Tuning a nanobody against a phosphatase

The target is a phosphatase, or possibly one domain of it. The site is a patch of strands flanked by helices and loops, and the binder is a nanobody that approaches it with three loops, CDR1, CDR2 and CDR3.

Target sequence: MIKTIKGDLVKISDETSLFDVYIHGANCQSVMGAGVAAQIARRFPMVYKVDKESKLTPRQKLGKYTSCNFKNSVKHRIHFVNAYTQFTVGMGVQVDYMAIKDSFEAIRTTFGGCKLRFAMPMIGAGLGGGDWTKIKGIAEEVFKHEDMTVIEYDQKL

Starting nanobody: QVQLQESGGGLVQAGGSLRLSCAASERTDDLFLIGWFRQGPGKEREFAAAIIWFSGRTYYADSVKGRFTISRDNDKNTVYLQMNSLKPDDTAVYYCAADKSYVYGRPKEEELYSYWGQGTQVTVSS

The two are predicted to dock like this:
Amino acid sequence: MIKTIKGDLVKISDETSLFDVYIHGANCQSVMGAGVAAQIARRFPMVYKVDKESKLTPRQKLGKYTSCNFKNSVKHRIHFVNAYTQFTVGMGVQVDYMAIKDSFEAIRTTFGGCKLRFAMPMIGAGLGGGDWTKIKGIAEEVFKHEDMTVIEYDQKL
Amino acid sequence: QVQLQESGGGLVQAGGSLRLSCAASERTDDLFLIGWFRQGPGKEREFAAAIIWFSGRTYYADSVKGRFTISRDNDKNTVYLQMNSLKPDDTAVYYCAADKSYVYGRPKEEELYSYWGQGTQVTVSS
């Protein structure tokens, strides 16, 4: 059962020690210009850098991930993960549900079983145009043995 | 800046063993992937082994699997490559490489490693 809390994922990731691994949905074109992705790129430019400098083609990214790690403002080491859940950007439904599943599996394979606390936004539900009920179901199955929290954006900031 | 220093290379007879060390100049707590590559005479540089620092998960080239073991010592900021049952074909310059990030499924691709040592020569005589 995935717990959901309200909050600002970028602020939580920078200013708290509540979670160890932060996952966000990324496109394969290295565009972090809108939504939570733009906020992540602005606050943590190394996350954008690892995506841009991966030397992977867009096709090679889909269904996989890149990641980096660093100490946040409270000296807690966090891992930030670009999960490649959609091939391109644009209006309408851009998420690829198989890519969501594959990228979540890849993340679990690497970071799972290590007693790490995972956090993610409502990946794919906003600008990605996806069905959150379906995406949450995928996350619940893949991360069923992990400590996963969904951070639902709080409009009050 | 992370600086990597290899040691432990030398001349060894076929069937022998050698242990390479790679020491990092800074704390390795932000290094994610550390590995060994090798370049034999007249050959392109190739992957040998890698380890994910925080979990200890390892990867090996098929040519060394079962003979080489990569390991880490958290206290010394050092990664080791234990090389057993050495063959003349293992003769190469061995390079330590590392990166602070990770591209899933790509531990063997040298272009994804940002930090490189200067190399240590291993020569296996028949």

Residues are numbered sequentially along each chain, not by an antibody scheme. Nothing here is measured: all structures and effects on binding are computed. Each mutant is built on the best design so far and compared with it.

What happens when the binder's CDR3 takes Arg106Leu and Leu112Gln? The pair is predicted to be advantageous and is carried forward. Arg106 only grazes the target's Leu56 and Gln60, whereas leucine settles against Leu56, plausibly a better hydrophobic match. Gln112 gives up leucine's contact with target Lys55, and the binder's Arg57 loses hydrogen bonds to the backbone of target Thr110 and Gly112. Neither change can be credited alone.

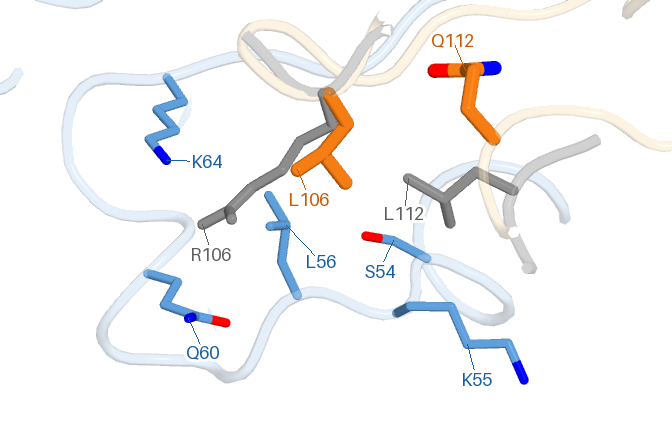
Arg106Leu and Leu112Gln near target Lys55, Leu56 and Gln60, with old side chains gray, new ones orange and target residues blue. Only one of the repeated predictions is pictured each time, with dashes for its possible hydrogen bonds; the text follows the consensus of the predictions, so the two can differ.

How does the binder fare with Phe32Tyr in CDR1 and Tyr104Pro in CDR3? The modelled interaction gets far weaker, and no reliable complex emerges. Phe32 normally rests against the target's His79, Thr110 and Phe111, where a hydroxyl may fit poorly. Tyr104 lies against target Lys64, Tyr65 and Ala106 and pairs backbones with Tyr65. Proline lacks both the aromatic ring and a backbone NH, so either change could be responsible.

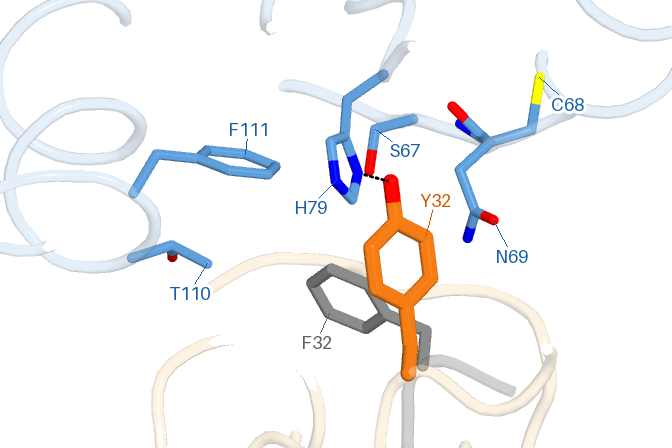
Phe32Tyr with target His79, Thr110 and Phe111.

What does Val103Ile do in CDR3? It is predicted to be tolerated, with no real gain, so valine stays. Isoleucine keeps valine's contacts with the target's Leu56 and Thr66 and also reaches Ser54. There seems to be room for the extra carbon, but little reward.

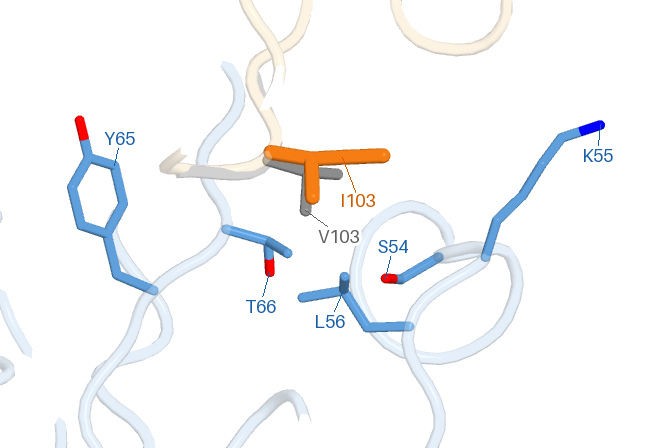
Val103Ile with target Ser54, Leu56 and Thr66.

And Val103Leu, together with Ser55Gly in CDR2? This mutant is expected to reduce affinity sharply. Leu103 still meets the target's Leu56 and Thr66, while position 55 loses a faint touch on target Thr110. The binder's Ile52 gains contact with Thr110, but its Phe54, Asp29 and Lys100 lose their links to target Phe111, Lys71 and Asn69, respectively. Glycine may loosen CDR2, or position 103 may prefer the beta-branched shape of valine and isoleucine.

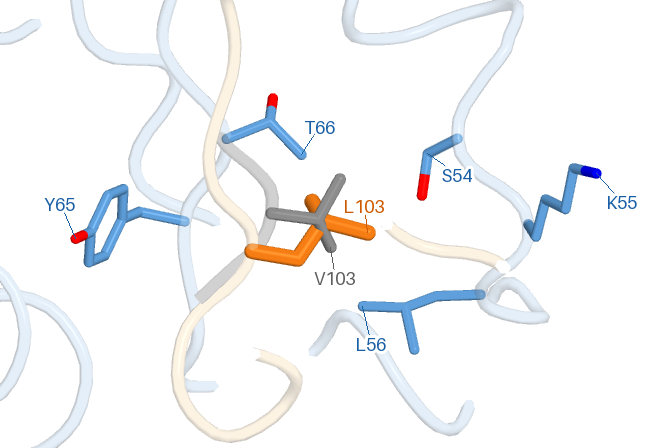
Val103Leu with target Leu56 and Thr66.

What follows from Phe54Leu in CDR2 plus Tyr102Glu in CDR3? The pair is computed to be strongly unfavorable, leaving the binder without a dependable placement. Phe54 ordinarily sits among the target's His79, Phe111, Cys114 and Leu116, while Tyr102 leans on target Tyr65 and makes a backbone hydrogen bond with Ser67. Both rings go at once, one replaced by a charge, so the blame cannot be divided.

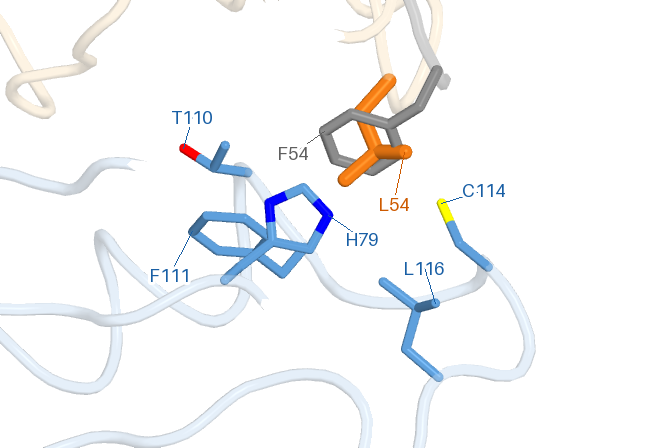
Phe54Leu with target His79, Phe111, Cys114 and Leu116.

What about Thr28Ser in CDR1 with Lys100Phe in CDR3? The modelled interaction is essentially unchanged, and neither is adopted. Position 28 stays clear of the target, and position 100 bonds to target Asn69 through its backbone, which phenylalanine can do too. The binder's Asp29 loses its salt bridges to target Lys71 and Arg77, suggesting that they are dispensable.

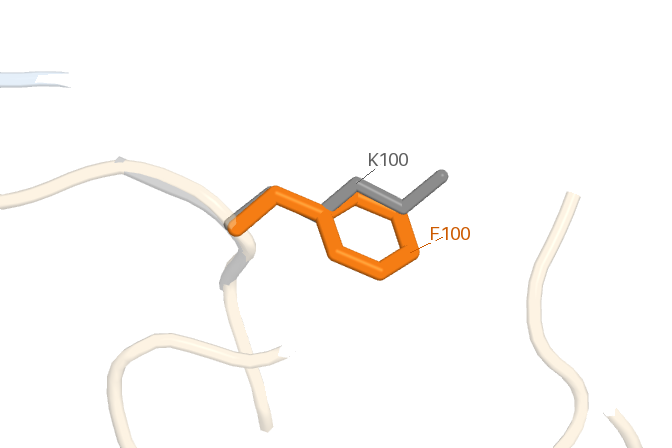
Lys100Phe, with no target residue close enough to be drawn.

How does Asp30Gln in CDR1 turn out? It is predicted to be damaging. Asp30 makes a backbone hydrogen bond to the target's Asn69, which glutamine merely brushes. The binder's Lys100 also loses its bond to Asn69, and Asp29 its salt bridge to target Lys71, although Arg57 regains its bond to target Gly112. The longer side chain may unsettle this edge of the interface.

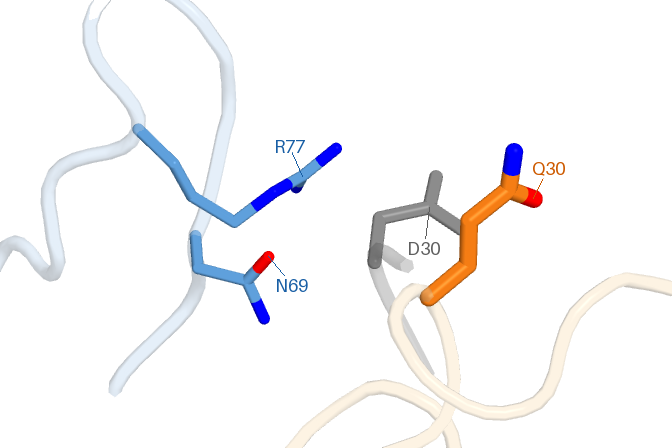
Asp30Gln with target Asn69 and Arg77.

What if CDR1 takes Asp30Asn and Leu31Tyr instead? The modelled interaction gets stronger, and this mutant becomes the best design so far. Asn30 trades the backbone bond to target Asn69 for a hydrogen bond and close contact with target Arg77, whose side chain can donate to an amide oxygen. Tyr31 lightly touches Asn69, where leucine had no lasting contact. The binder's Asp29 loses its salt bridges here too. The Arg77 bond is a plausible source of the gain, but the changes are not separated.

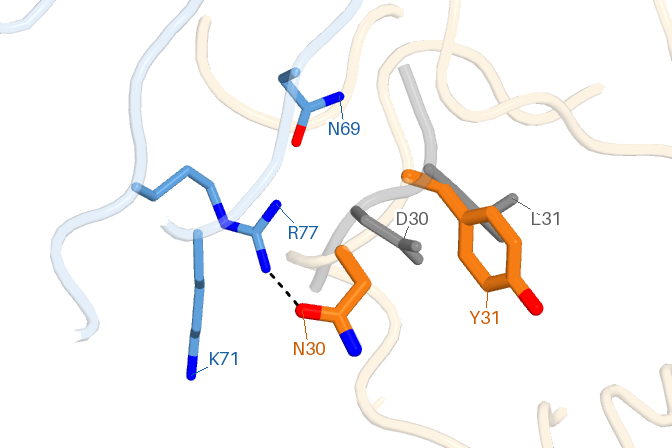
Asp30Asn and Leu31Tyr with target Asn69, Lys71 and Arg77.

What comes of Tyr31His in CDR1 and Leu106Val in CDR3? Together they are expected to reduce affinity greatly. The smaller side chains lose light contacts with the target's Asn69 and Leu56, respectively. The binder's Tyr104 also loses its backbone bond to target Tyr65 and its contact with Ala106, and Phe54 leaves target Cys114. New contacts from the binder's Ile52 and Arg57 apparently cannot offset this wider slippage.

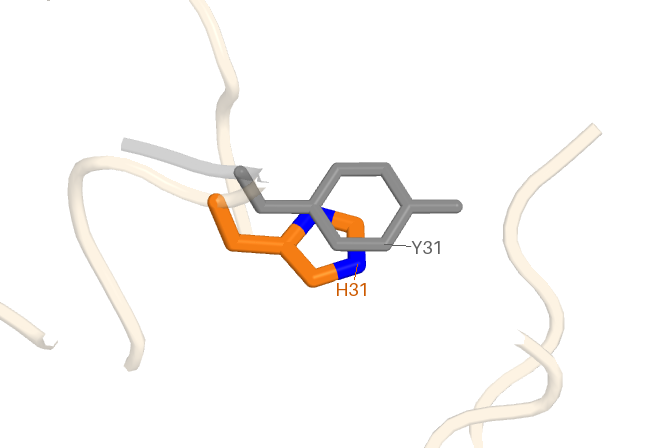
Tyr31His, with no target residue near enough to show.

What does Phe54Leu do alone? It is predicted to be severely damaging. Leucine still reaches the target's His79, Phe111 and Leu116, but not Cys114. In CDR3, Ser101 and Tyr104 lose touch with target Cys68 and Lys64. Being hydrophobic is evidently not enough at position 54, and the broad, flat ring probably fills this spot better.

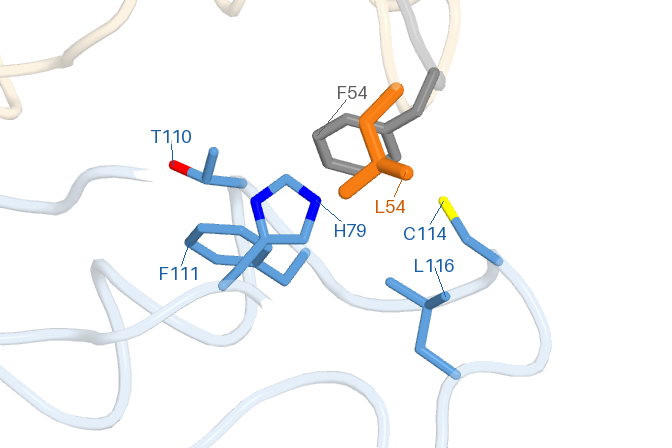
Phe54Leu among target His79, Phe111, Cys114 and Leu116.

How do Phe32Ile in CDR1 and Leu106Met in CDR3 compare? The modelled interaction gets much weaker. Where Phe32 sits firmly against the target's His79, Thr110 and Phe111, isoleucine only skims Ser67, Thr110 and Phe111. Met106 drops the light contact with target Leu56. The binder's Asn30 gains a backbone bond to target Asn69, but Ser101 and Tyr104 part from target Val50 and Lys64. The missing ring is the likelier cause, though it is not isolated.

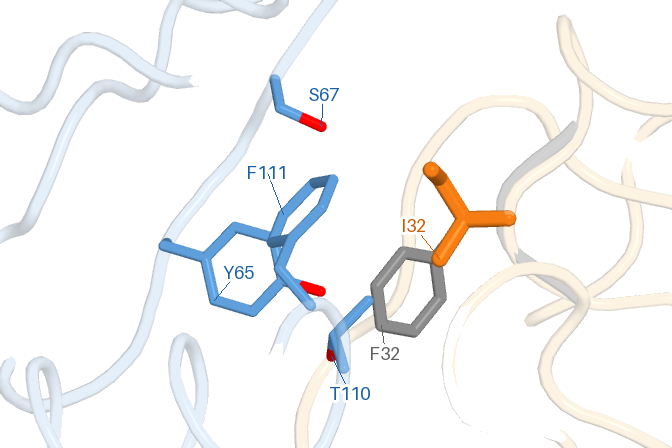
Phe32Ile with target Ser67, Thr110 and Phe111, the old binder laid onto the new pose.

What about Phe32Tyr paired with Tyr102Thr? The result is computed to be highly unfavorable, with no trustworthy binding arrangement. Both mutants carrying Tyr32 end this way, hinting that a hydroxyl is unwelcome near the target's His79 and Phe111. Yet each has a second change, and this one removes the ring that lies against target Tyr65.

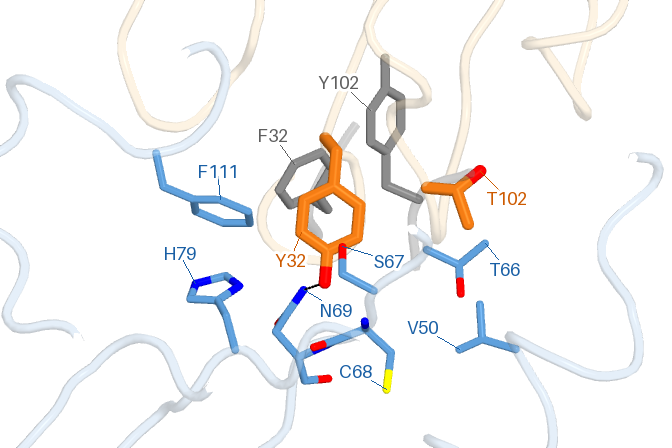
Phe32Tyr and Tyr102Thr with target Ser67, His79 and Phe111.

What is the effect of Ser101Ala and Glu111Asp in CDR3? They are expected to reduce affinity. Ala101 still meets the target's Val50 and Cys68, and Asp111 still meets target Lys55, so the contacts do not explain the decline.

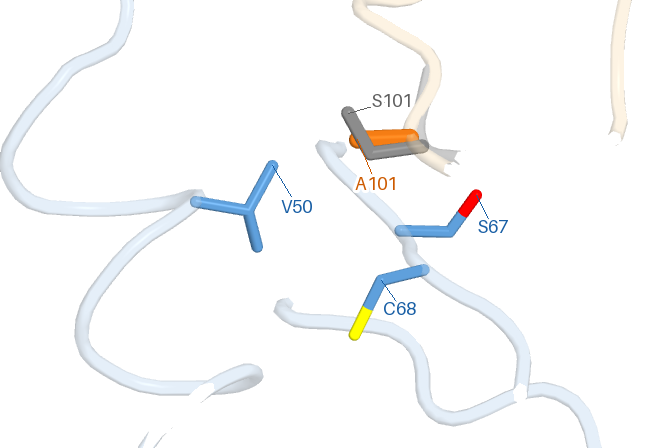
Ser101Ala with target Val50, Ser67 and Cys68.

How does Asn30Tyr fare in CDR1? It is computed to be unfavorable. Tyrosine stays against the target's Arg77 but loses asparagine's hydrogen bond to it, while the binder's Arg57 regains a bond to target Thr110. Together with the glutamine result, this suggests that position 30 suits a short polar side chain.

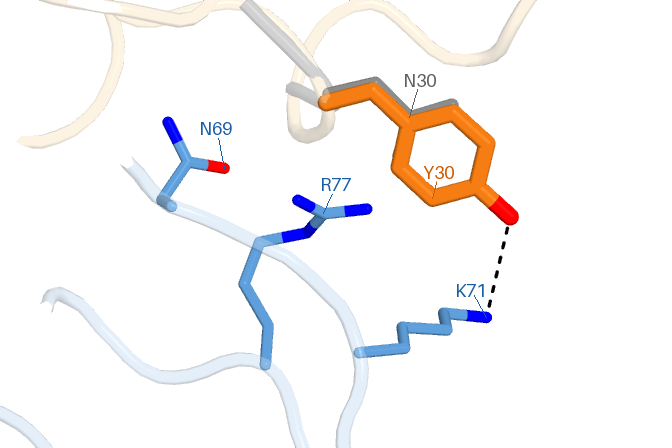
Asn30Tyr with target Asn69, Lys71 and Arg77.

What happens with Tyr31Thr in CDR1 and Tyr104Gly in CDR3? The modelled interaction gets weaker. Gly104 keeps the backbone bond to target Tyr65 but loses the ring's contacts with Lys64, Tyr65 and Ala106, and Thr31 no longer touches target Asn69. The binder's Asn30 switches from target Arg77 to Asn69, Lys100 and Ser101 lose contacts, and Arg57 gains bonds. The milder loss than in the Pro104 mutant may reflect the surviving backbone pairing, though the accompanying changes differ.

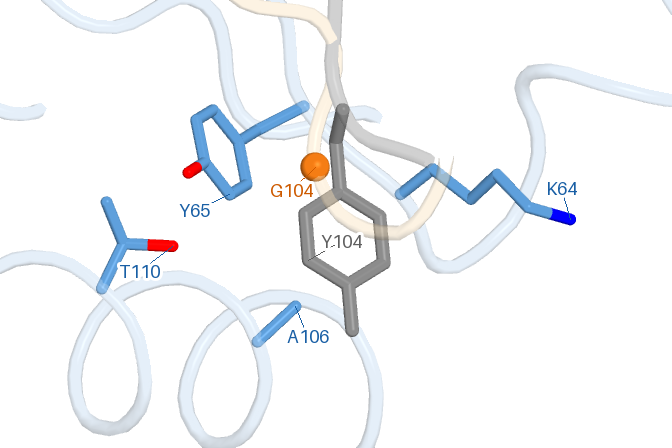
Tyr104Gly with target Lys64, Tyr65 and Ala106.

What does Pro107Leu do in CDR3? It is expected to enhance affinity and is carried forward. Neither residue makes a lasting contact with the target, so contacts offer no explanation. Removing proline's backbone constraint might let the loop settle more comfortably.

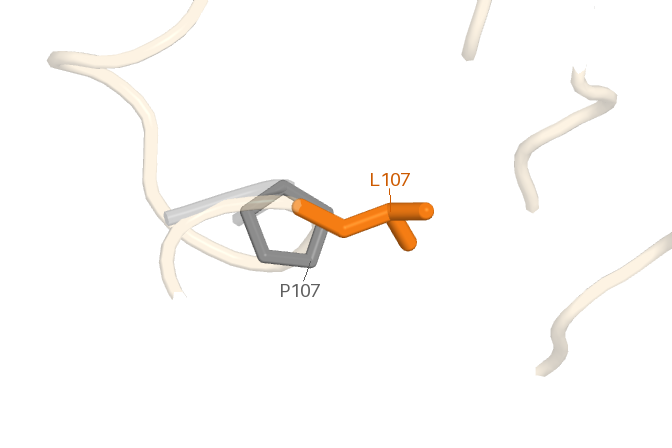
Pro107Leu, with no target residue close enough to appear.

And Ser55Asn in CDR2 with Tyr102Val in CDR3? The pair is predicted to be very damaging. Where serine only grazes the target's Cys114, Asn55 rests against it and bonds to the backbone of Thr110. Val102 still touches target Tyr65 but loses the backbone bond with Ser67, and its neighbours Lys100, Ser101 and Tyr104 lose contacts with target Asn69, Cys68 and Lys64. Disrupted CDR3 pairing may outweigh the new CDR2 contacts.

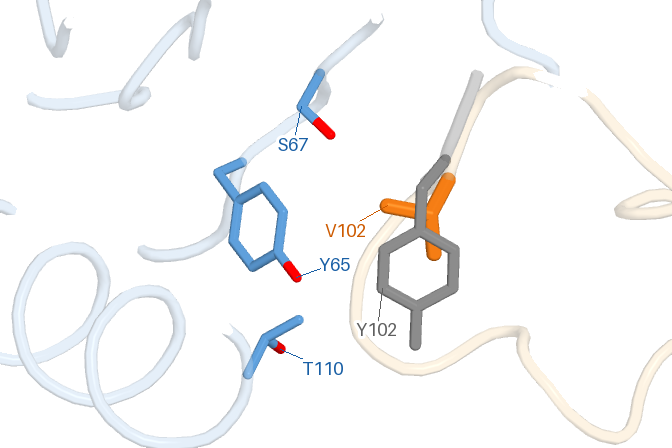
Tyr102Val with target Tyr65, Ser67 and Thr110.

The best design overall carries Asp30Asn, Leu31Tyr, Arg106Leu, Pro107Leu and Leu112Gln. It is predicted to be far more favorable than the start, with a confidently modelled interface.

Final nanobody: QVQLQESGGGLVQAGGSLRLSCAASERTDNYFLIGWFRQGPGKEREFAAAIIWFSGRTYYADSVKGRFTISRDNDKNTVYLQMNSLKPDDTAVYYCAADKSYVYGLLKEEEQYSYWGQGTQVTVSS

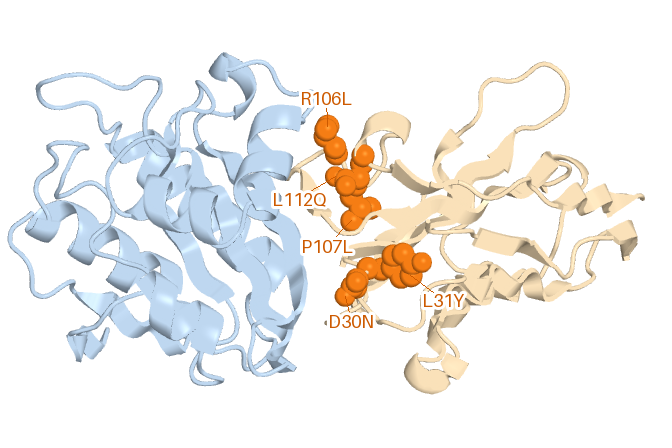
The whole final complex, with the target pale blue, the binder pale orange and side chains that differ from the start as orange spheres.

For this target, the predictions favor phenylalanines at binder positions 32 and 54, set against the patch around target His79 and Phe111. They also favor tyrosines at 102 and 104, with backbones paired to the target strand at Ser67 and Tyr65. Only Phe54 is tested alone, but every mutant replacing any of these rings is computed to be less favorable.

Around that core, the preferred binder has valine or isoleucine at 103 and leucine at 106 facing target Leu56, a short polar residue at 30 beside target Arg77, and leucine rather than proline at 107. Tyr31, Ser55, Ser101 and Glu111 are worth keeping, on weaker evidence, while positions 28 and 100 appear permissive. The predictions argue against shrinking the rings, adding a hydroxyl at 32, enlarging residue 30, or gaining peripheral contacts at the expense of CDR3's backbone pairing.